Engineer: The target is a bacterial HTH asnC-type domain-containing protein: MDKIDRQILTILSQNSKLTNKEIGAIIHLTGQAVGNRIAHLQQNGTIQRFKIEIKYSQTQFIRVFMDSNKYKDFEHFANAYQEVTAVYKVSGQACYLLVSHFAGNTLAEFIEALSKWARYSVETVIADKTVPVKIDDSFTN

The starting binder is a nanobody, numbered sequentially along its chain: QVQLQESGGGLVQPGGSLRLSCAASGTGARLRGLGWYRQAPGKERELVASINSRNRTDYAESVEGRFTISRDNVKNTLYLQMNSLKPEDTAMYYCRDYVRNSWGQGTQVTVSS

Backbone model:
Amino acid sequence: MDKIDRQILTILSQNSKLTNKEIGAIIHLTGQAVGNRIAHLQQNGTIQRFKIEIKYSQTQFIRVFMDSNKYKDFEHFANAYQEVTAVYKVSGQACYLLVSHFAGNTLAEFIEALSKWARYSVETVIADKTVPVKIDDSFTN
Amino acid sequence: QVQLQESGGGLVQPGGSLRLSCAASGTGARLRGLGWYRQAPGKERELVASINSRNRTDYAESVEGRFTISRDNVKNTLYLQMNSLKPEDTAMYYCRDYVRNSWGQGTQVTVSS
Repeated sequence: MDKIDRQILTILSQNSKLTNKEIGAIIHLTGQAVGNRIAHLQQNGTIQRFKIEIKYSQTQFIRVFMDSNKYKDFEHFANAYQEVTAVYKVSGQACYLLVSHFAGNTLAEFIEALSKWARYSVETVIADKTVPVKIDDSFTN
Repeated sequence: QVQLQESGGGLVQPGGSLRLSCAASGTGARLRGLGWYRQAPGKERELVASINSRNRTDYAESVEGRFTISRDNVKNTLYLQMNSLKPEDTAMYYCRDYVRNSWGQGTQVTVSS
């Protein structure tokens, strides 16, 4: 993946509704050249899919510490909840890291169910301090 | 608690088709994540197919392309469409509600000539 591909990915990560021509105007390529590069990035799996970014009212990071080898069954349990938007099998002491968006009393209900599977820790996000990536002319150097 | 009841099993020739149903009864609770499992005599129960709250499906390699899991949220019913059946598919088939860790009683599928 070269510098131009990284520029395209940065632009798309900020606004994926831009046309290939609009992207090309930013990085000094034709729309056709941008389109060809995007197609290649999709074909090679670097771009998996286009999604929207949703503002959730709540976000939790939940570490899961399994005492049993019922990993696939646990994965089906966790993925049964719409509020659980990511299930990562992780290295380290935890077996999984969940990203979830339970609100109100639904978190307590989920944790009660989760406790029958595993030990856990819950970190509820109090603020998102992420600085958005900006597109600037430095890509053209 | 949700009660699960499977139906639609039976005897079928190789290459045939069956459609299994799993009716959920009980008050109020939305079905979130559901699965079909099977158990052949002398073997452990194994996952066949699952469907999560976002309608994403997962299939055992041995059935992919032949079986289709689906659900009807109005009827609270889970389905398994089984095509191109093989003798190896002979088993007791169970549905499962992952959230409640509930199982049905099973329905027998027998594939033989």

How does it sit?

Analyst: The prediction finds no reliable placement for it on the target. All structures and binding effects here are computed, not measured.

Engineer: Will the target be bound less tightly after mutating the binder's serine 50 to tyrosine and serine 53 to tryptophan?

Analyst: No, far more tightly, by prediction. These CDR2 residues now have defined partners. Tyr50 lies against the target's His76 and hydrogen-bonds to its backbone, while Trp53 covers the target's Ala80 and Gln82. Large rings plausibly bury surface that serines cannot reach, though the two share the credit. This becomes the working design.

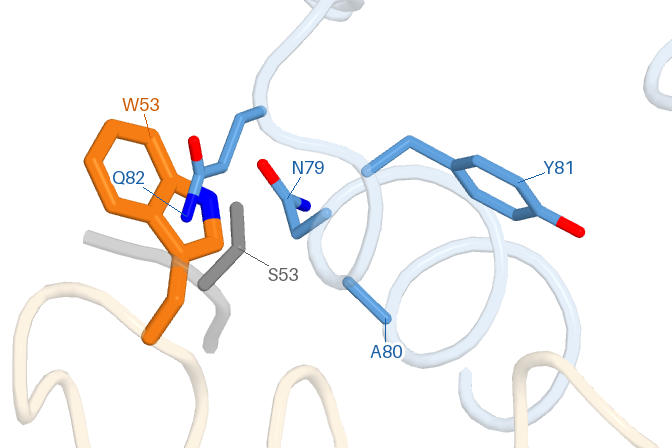
Serine 53 to tryptophan near target Asn79, Ala80, Tyr81 and Gln82, with the old side chain gray, the new one orange and the target's residues blue. Only one of the repeated predictions is pictured each time, with dashes for its possible hydrogen bonds; the text follows the consensus of the predictions, so the two can differ.

Engineer: Can you tell me whether arginine 32 to phenylalanine, with arginine 96 to threonine, improves or worsens binding?

Analyst: It worsens predicted binding. In CDR1, Arg32 only grazes the target's Ala80, and Phe32 rests against Gln82 instead. In CDR3, Thr96 gives up Arg96's salt bridge to the target's Asp73, and the binder's Tyr37 loses its hydrogen bond to that aspartate. Those losses may outweigh the new packing, so neither mutation stays.

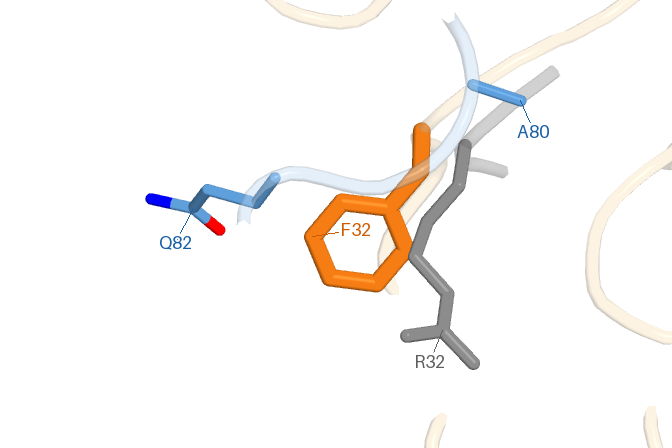
Arginine 32 to phenylalanine, with target Ala80 and Gln82.

Engineer: Assess whether tyrosine 50 to glutamine, with aspartate 58 to glutamate, is likely to gain or lose affinity.

Analyst: Likely to lose a great deal, as the model can no longer place the binder reliably. In the working design, Tyr50 and CDR2's Asp58 both engage the target's His76, and Asp58 forms a salt bridge with its Lys72. Glutamine lacks the ring, and glutamate keeps the charge but extends it farther. Either could be responsible.

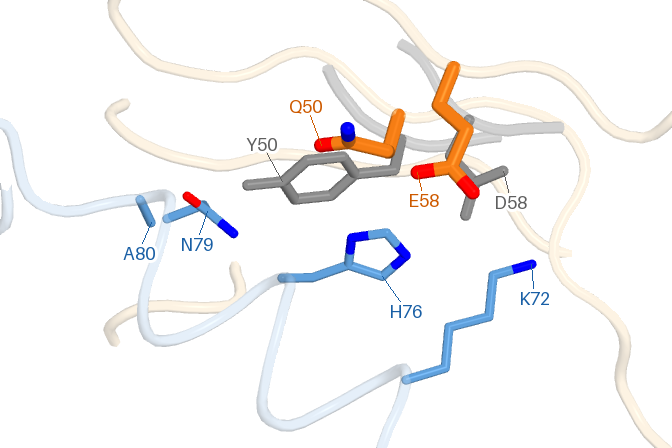
Tyrosine 50 to glutamine and aspartate 58 to glutamate, with target Lys72, His76, Asn79 and Ala80.

Engineer: Does asparagine 101 to lysine leave binding unchanged?

Analyst: Yes, essentially unchanged in the prediction. Asn101 in CDR3 has no lasting contact, whereas the longer lysine lies along the target's Lys116 and Trp117 and hydrogen-bonds to the Lys116 backbone. Elsewhere, the binder's Arg32 and Tyr98 gain packing while its Val99 leaves the target's Ala80. The added contacts bring no clear benefit, so the working design stands.

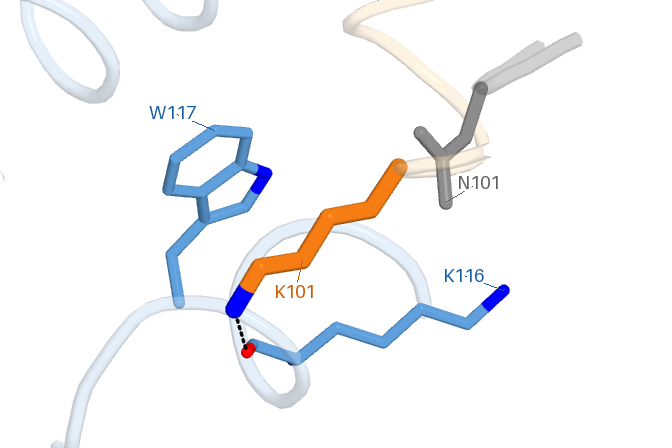
Asparagine 101 to lysine, with target Lys116 and Trp117.

Engineer: Sort asparagine 52 to glutamine into one of three bins: stronger binder, weaker binder or no change.

Analyst: A weaker binder, as modelled. Asn52 in CDR2 hydrogen-bonds to the backbone of the target's Asn79, which Gln52 merely brushes. The extra methylene probably puts the amide out of register. Although the binder's Leu47 gains contact with the target's His76, Asn52 stays.

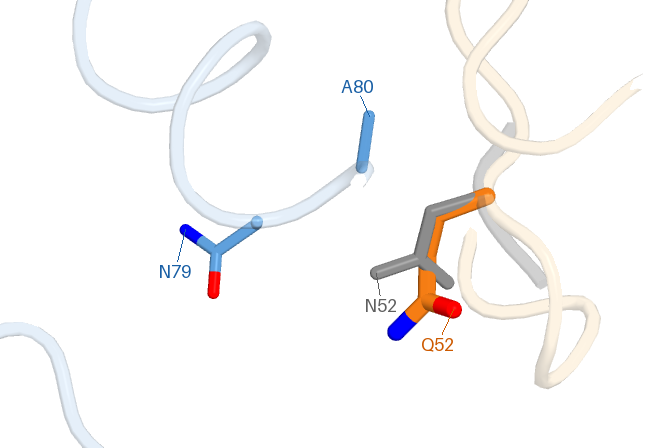
Asparagine 52 to glutamine, with target Asn79 and Ala80.

Engineer: Will the target be held less tightly after tyrosine 50 to asparagine and asparagine 52 to threonine?

Analyst: Yes, far less tightly, the prediction suggests, with no dependable binding position. The mutations replace both Tyr50's ring against the target's His76 and Asn52's amide at Asn79. These shorter side chains may be unable to reach the helix backbone, but their effects cannot be separated.

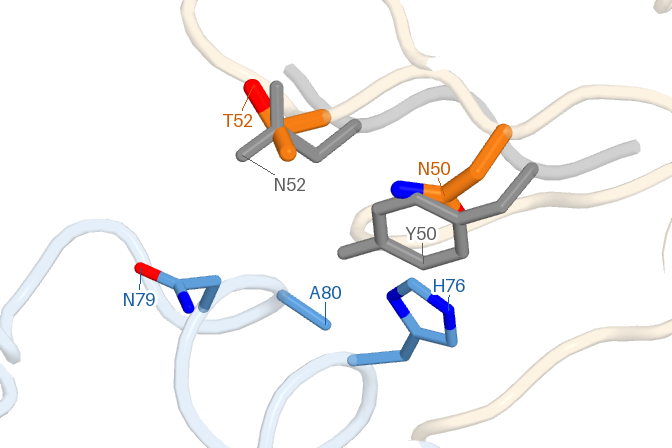
Tyrosine 50 to asparagine and asparagine 52 to threonine, with target His76, Asn79 and Ala80.

Engineer: Does putting isoleucine in place of both arginine 32 and tyrosine 50 improve or worsen binding?

Analyst: It worsens predicted binding sharply and leaves the docking uncertain. Arg32 has only a glancing contact with the target's Ala80 to lose. Ile50 is hydrophobic, but offers His76 neither a flat ring nor a hydroxyl. That seems the likelier cause, though Ile32 may contribute.

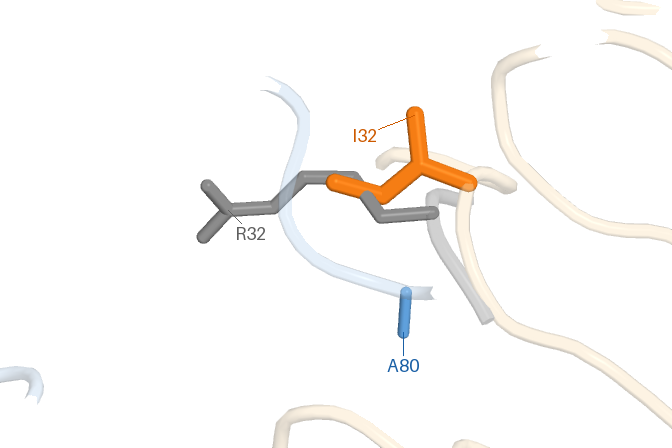
Arginine 32 to isoleucine, with target Ala80.

Engineer: Is the tryptophan 53 to arginine variant likely to gain or lose affinity?

Analyst: Likely to lose it. Trp53 covers the target's Ala80 and Gln82, while Arg53 finds no stable partner. The binder's Arg32 and Leu47 gain packing, and its Val99 loses some. This spot, where a target helix runs into a loop, seems to prefer a broad ring to a flexible charged chain. Trp53 stays.

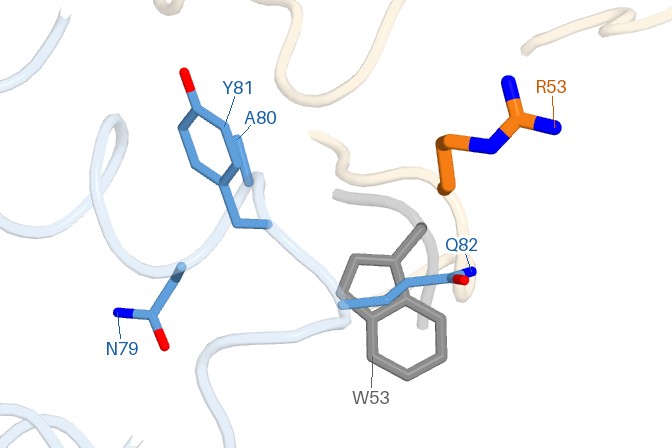
Tryptophan 53 to arginine, with target Asn79, Ala80, Tyr81 and Gln82.

Engineer: Is binding unchanged by tyrosine 50 to threonine together with tyrosine 98 to arginine?

Analyst: No, predicted binding goes down steeply, and no convincing arrangement emerges. Tyr98 in CDR3 nestles against the target's His76 and Phe77 and hydrogen-bonds to His76. Replacing it along with Tyr50 takes both rings away from that histidine, which plausibly undermines the center of the interface.

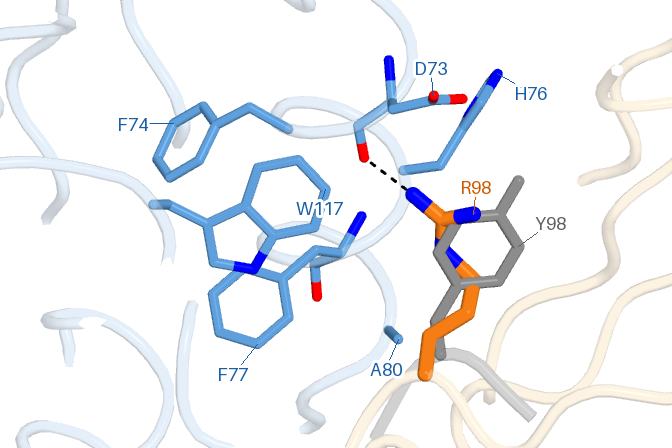
Tyrosine 98 to arginine, with target Asp73, His76, Phe77 and Trp117.

Engineer: Where does glycine 33 to tyrosine, with tyrosine 98 to arginine, belong: stronger, weaker or no change?

Analyst: Much weaker in the model, again without a trustworthy placement. Gly33 in CDR1 sits just within reach of the target's Ala80, so a tyrosine may crowd it. Arg98 also removes the ring from the target's His76 and Phe77. Keeping Tyr50 is not enough here, but neither mutation can be singled out.

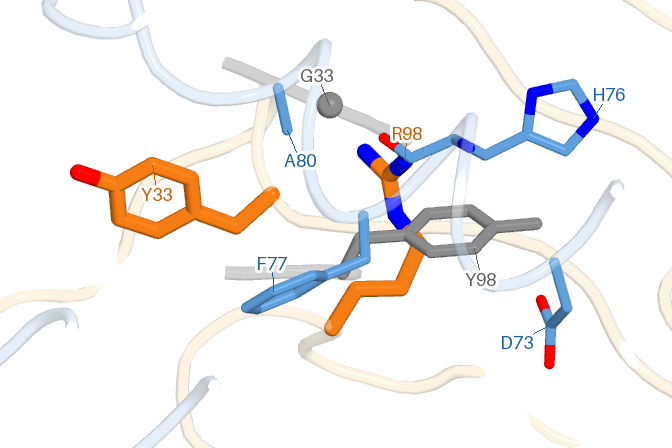
Glycine 33 to tyrosine and tyrosine 98 to arginine, with target Asp73, His76, Phe77 and Ala80.

Engineer: Will the target be bound less tightly after arginine 32 to proline?

Analyst: Yes, less tightly, by prediction. Pro32 loses the faint contact with the target's Ala80, and the binder's Arg96 loses its salt bridge to Asp73. In exchange, the binder's Arg30 pairs with the target's Glu83, and Tyr50 and Trp53 hydrogen-bond to the backbones of Ala80 and Tyr81, respectively. Proline may reshape CDR1 and shift the fit, so Arg32 stays.

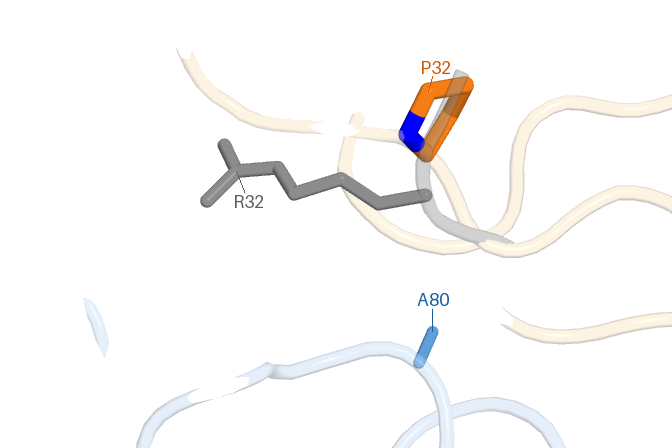
Arginine 32 to proline, with target Ala80.

Engineer: Can you tell me whether arginine 54 to serine improves or worsens binding?

Analyst: It improves predicted binding. Neither side chain at this CDR2 position touches the target consistently, so the contacts do not explain the gain. Ser54 joins Tyr50 and Trp53 in the working design.

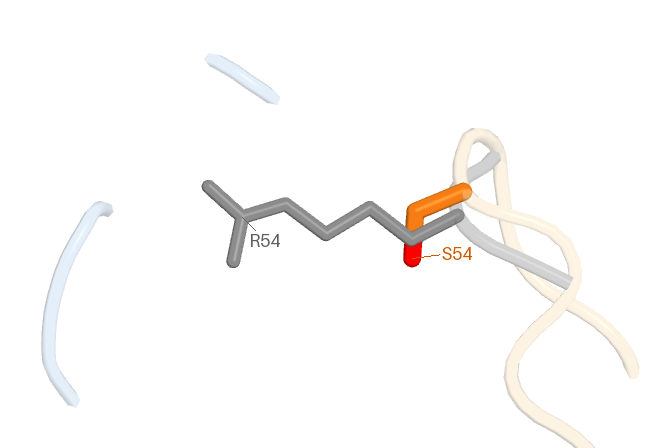
Arginine 54 to serine, with no target residue close enough to be drawn.

Engineer: Assess whether aspartate 58 to lysine, with tyrosine 98 to tryptophan, is likely to gain or lose affinity.

Analyst: Likely to lose heavily, and the binder's position becomes unresolved. Asp58 pairs with the target's Lys72 and hydrogen-bonds to His76, so reversing its charge could bring repulsion. Trp98 remains aromatic, but is bulkier and lacks the hydroxyl of Tyr98, which sits against the target's His76 and Phe77. Either change could account for the loss.

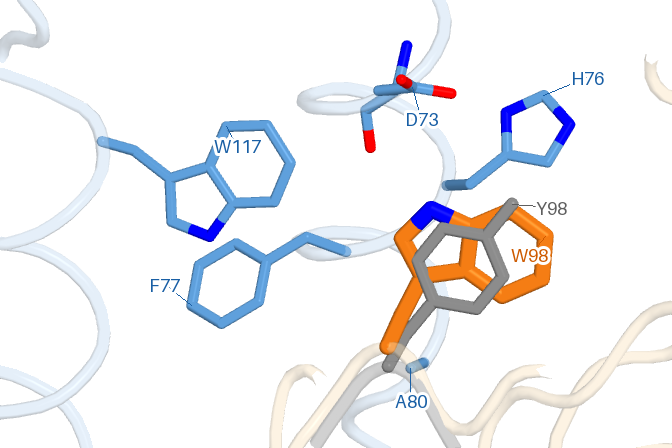
Tyrosine 98 to tryptophan, with target Asp73, His76, Phe77 and Trp117.

Engineer: Do tyrosine 50 to aspartate and tryptophan 53 to tyrosine leave binding unchanged?

Analyst: No, modelled binding falls a long way. Asp50 hydrogen-bonds to the target's His76 without Tyr50's packing. Tyr53 touches the target's Tyr81 and Gln82, but lacks Trp53's contact with Ala80 and its hydrogen bond to the Asn79 backbone. The binder's Arg32 gains packing on Ala80, yet its Tyr37, Asn52 and Asp58 lose polar links to Asp73, Asn79 and Lys72. The smaller pair apparently loosens the surrounding interface, and neither stays.

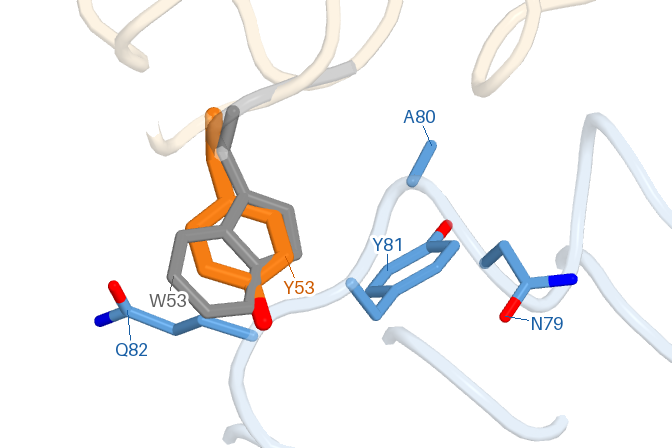
Tryptophan 53 to tyrosine, with target Asn79, Ala80, Tyr81 and Gln82.

Engineer: Sort arginine 96 to phenylalanine, with asparagine 101 to lysine: stronger binder, weaker binder or no change?

Analyst: A stronger binder, by prediction. In the current working design, Arg96 only skims the target's Asp73 and Trp117. Phe96 settles against Trp117, while Lys101, replacing the unengaged asparagine, contacts Trp117 and Lys116 and hydrogen-bonds to the latter's backbone. The binder's Arg32, Tyr37 and Leu47 gain packing, though Trp53 loses its bond to Asn79 and Asp58 its packing against His76.

Lys101 alone looks neutral in the earlier design, which hints that Phe96 matters, but the two may cooperate around the target's tryptophan. Both are kept.

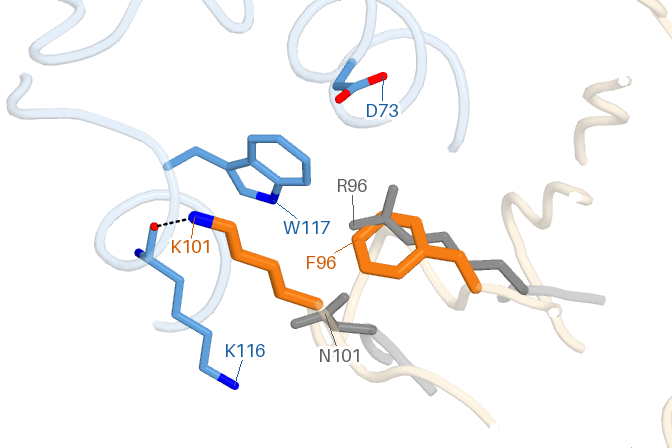
Arginine 96 to phenylalanine and asparagine 101 to lysine, with target Asp73, Lys116 and Trp117.

Engineer: Which design is best overall?

Analyst: This one, carrying Tyr50, Trp53, Ser54, Phe96 and Lys101. It is predicted to bind far better than the start, with a confidently modelled interface: QVQLQESGGGLVQPGGSLRLSCAASGTGARLRGLGWYRQAPGKERELVAYINWSNRTDYAESVEGRFTISRDNVKNTLYLQMNSLKPEDTAMYYCFDYVRKSWGQGTQVTVSS

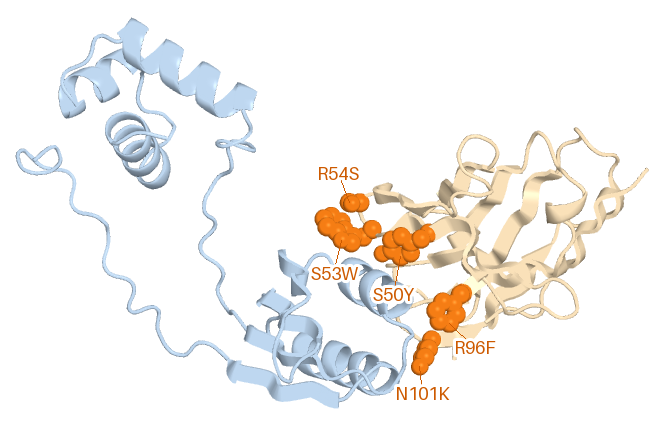
The whole final complex, with the target pale blue, the binder pale orange and the side chains that differ from the start as orange spheres.

Engineer: What does this target want from a binder?

Analyst: The predictions favor aromatic side chains along its helical surface: binder Tyr50 and Tyr98 around the target's His76, Trp53 over Ala80 to Gln82, and Phe96 with Lys101 against Trp117. They also favor polar groups of suitable reach, with Asn52 at the target's Asn79 backbone and Asp58 at Lys72. In the best design, binder Arg32 pairs with the target's Glu83, and framework Tyr37 and Leu47 meet Asp73 and His76. Serine is preferred to arginine at binder position 54, for no evident reason.

The predictions argue against proline at 32, glutamine at 52 and arginine at 53. Every design replacing Tyr50, Asp58 or Tyr98 fares far worse, though always with a second mutation, so the safest reading is to preserve that whole cluster around the target's His76.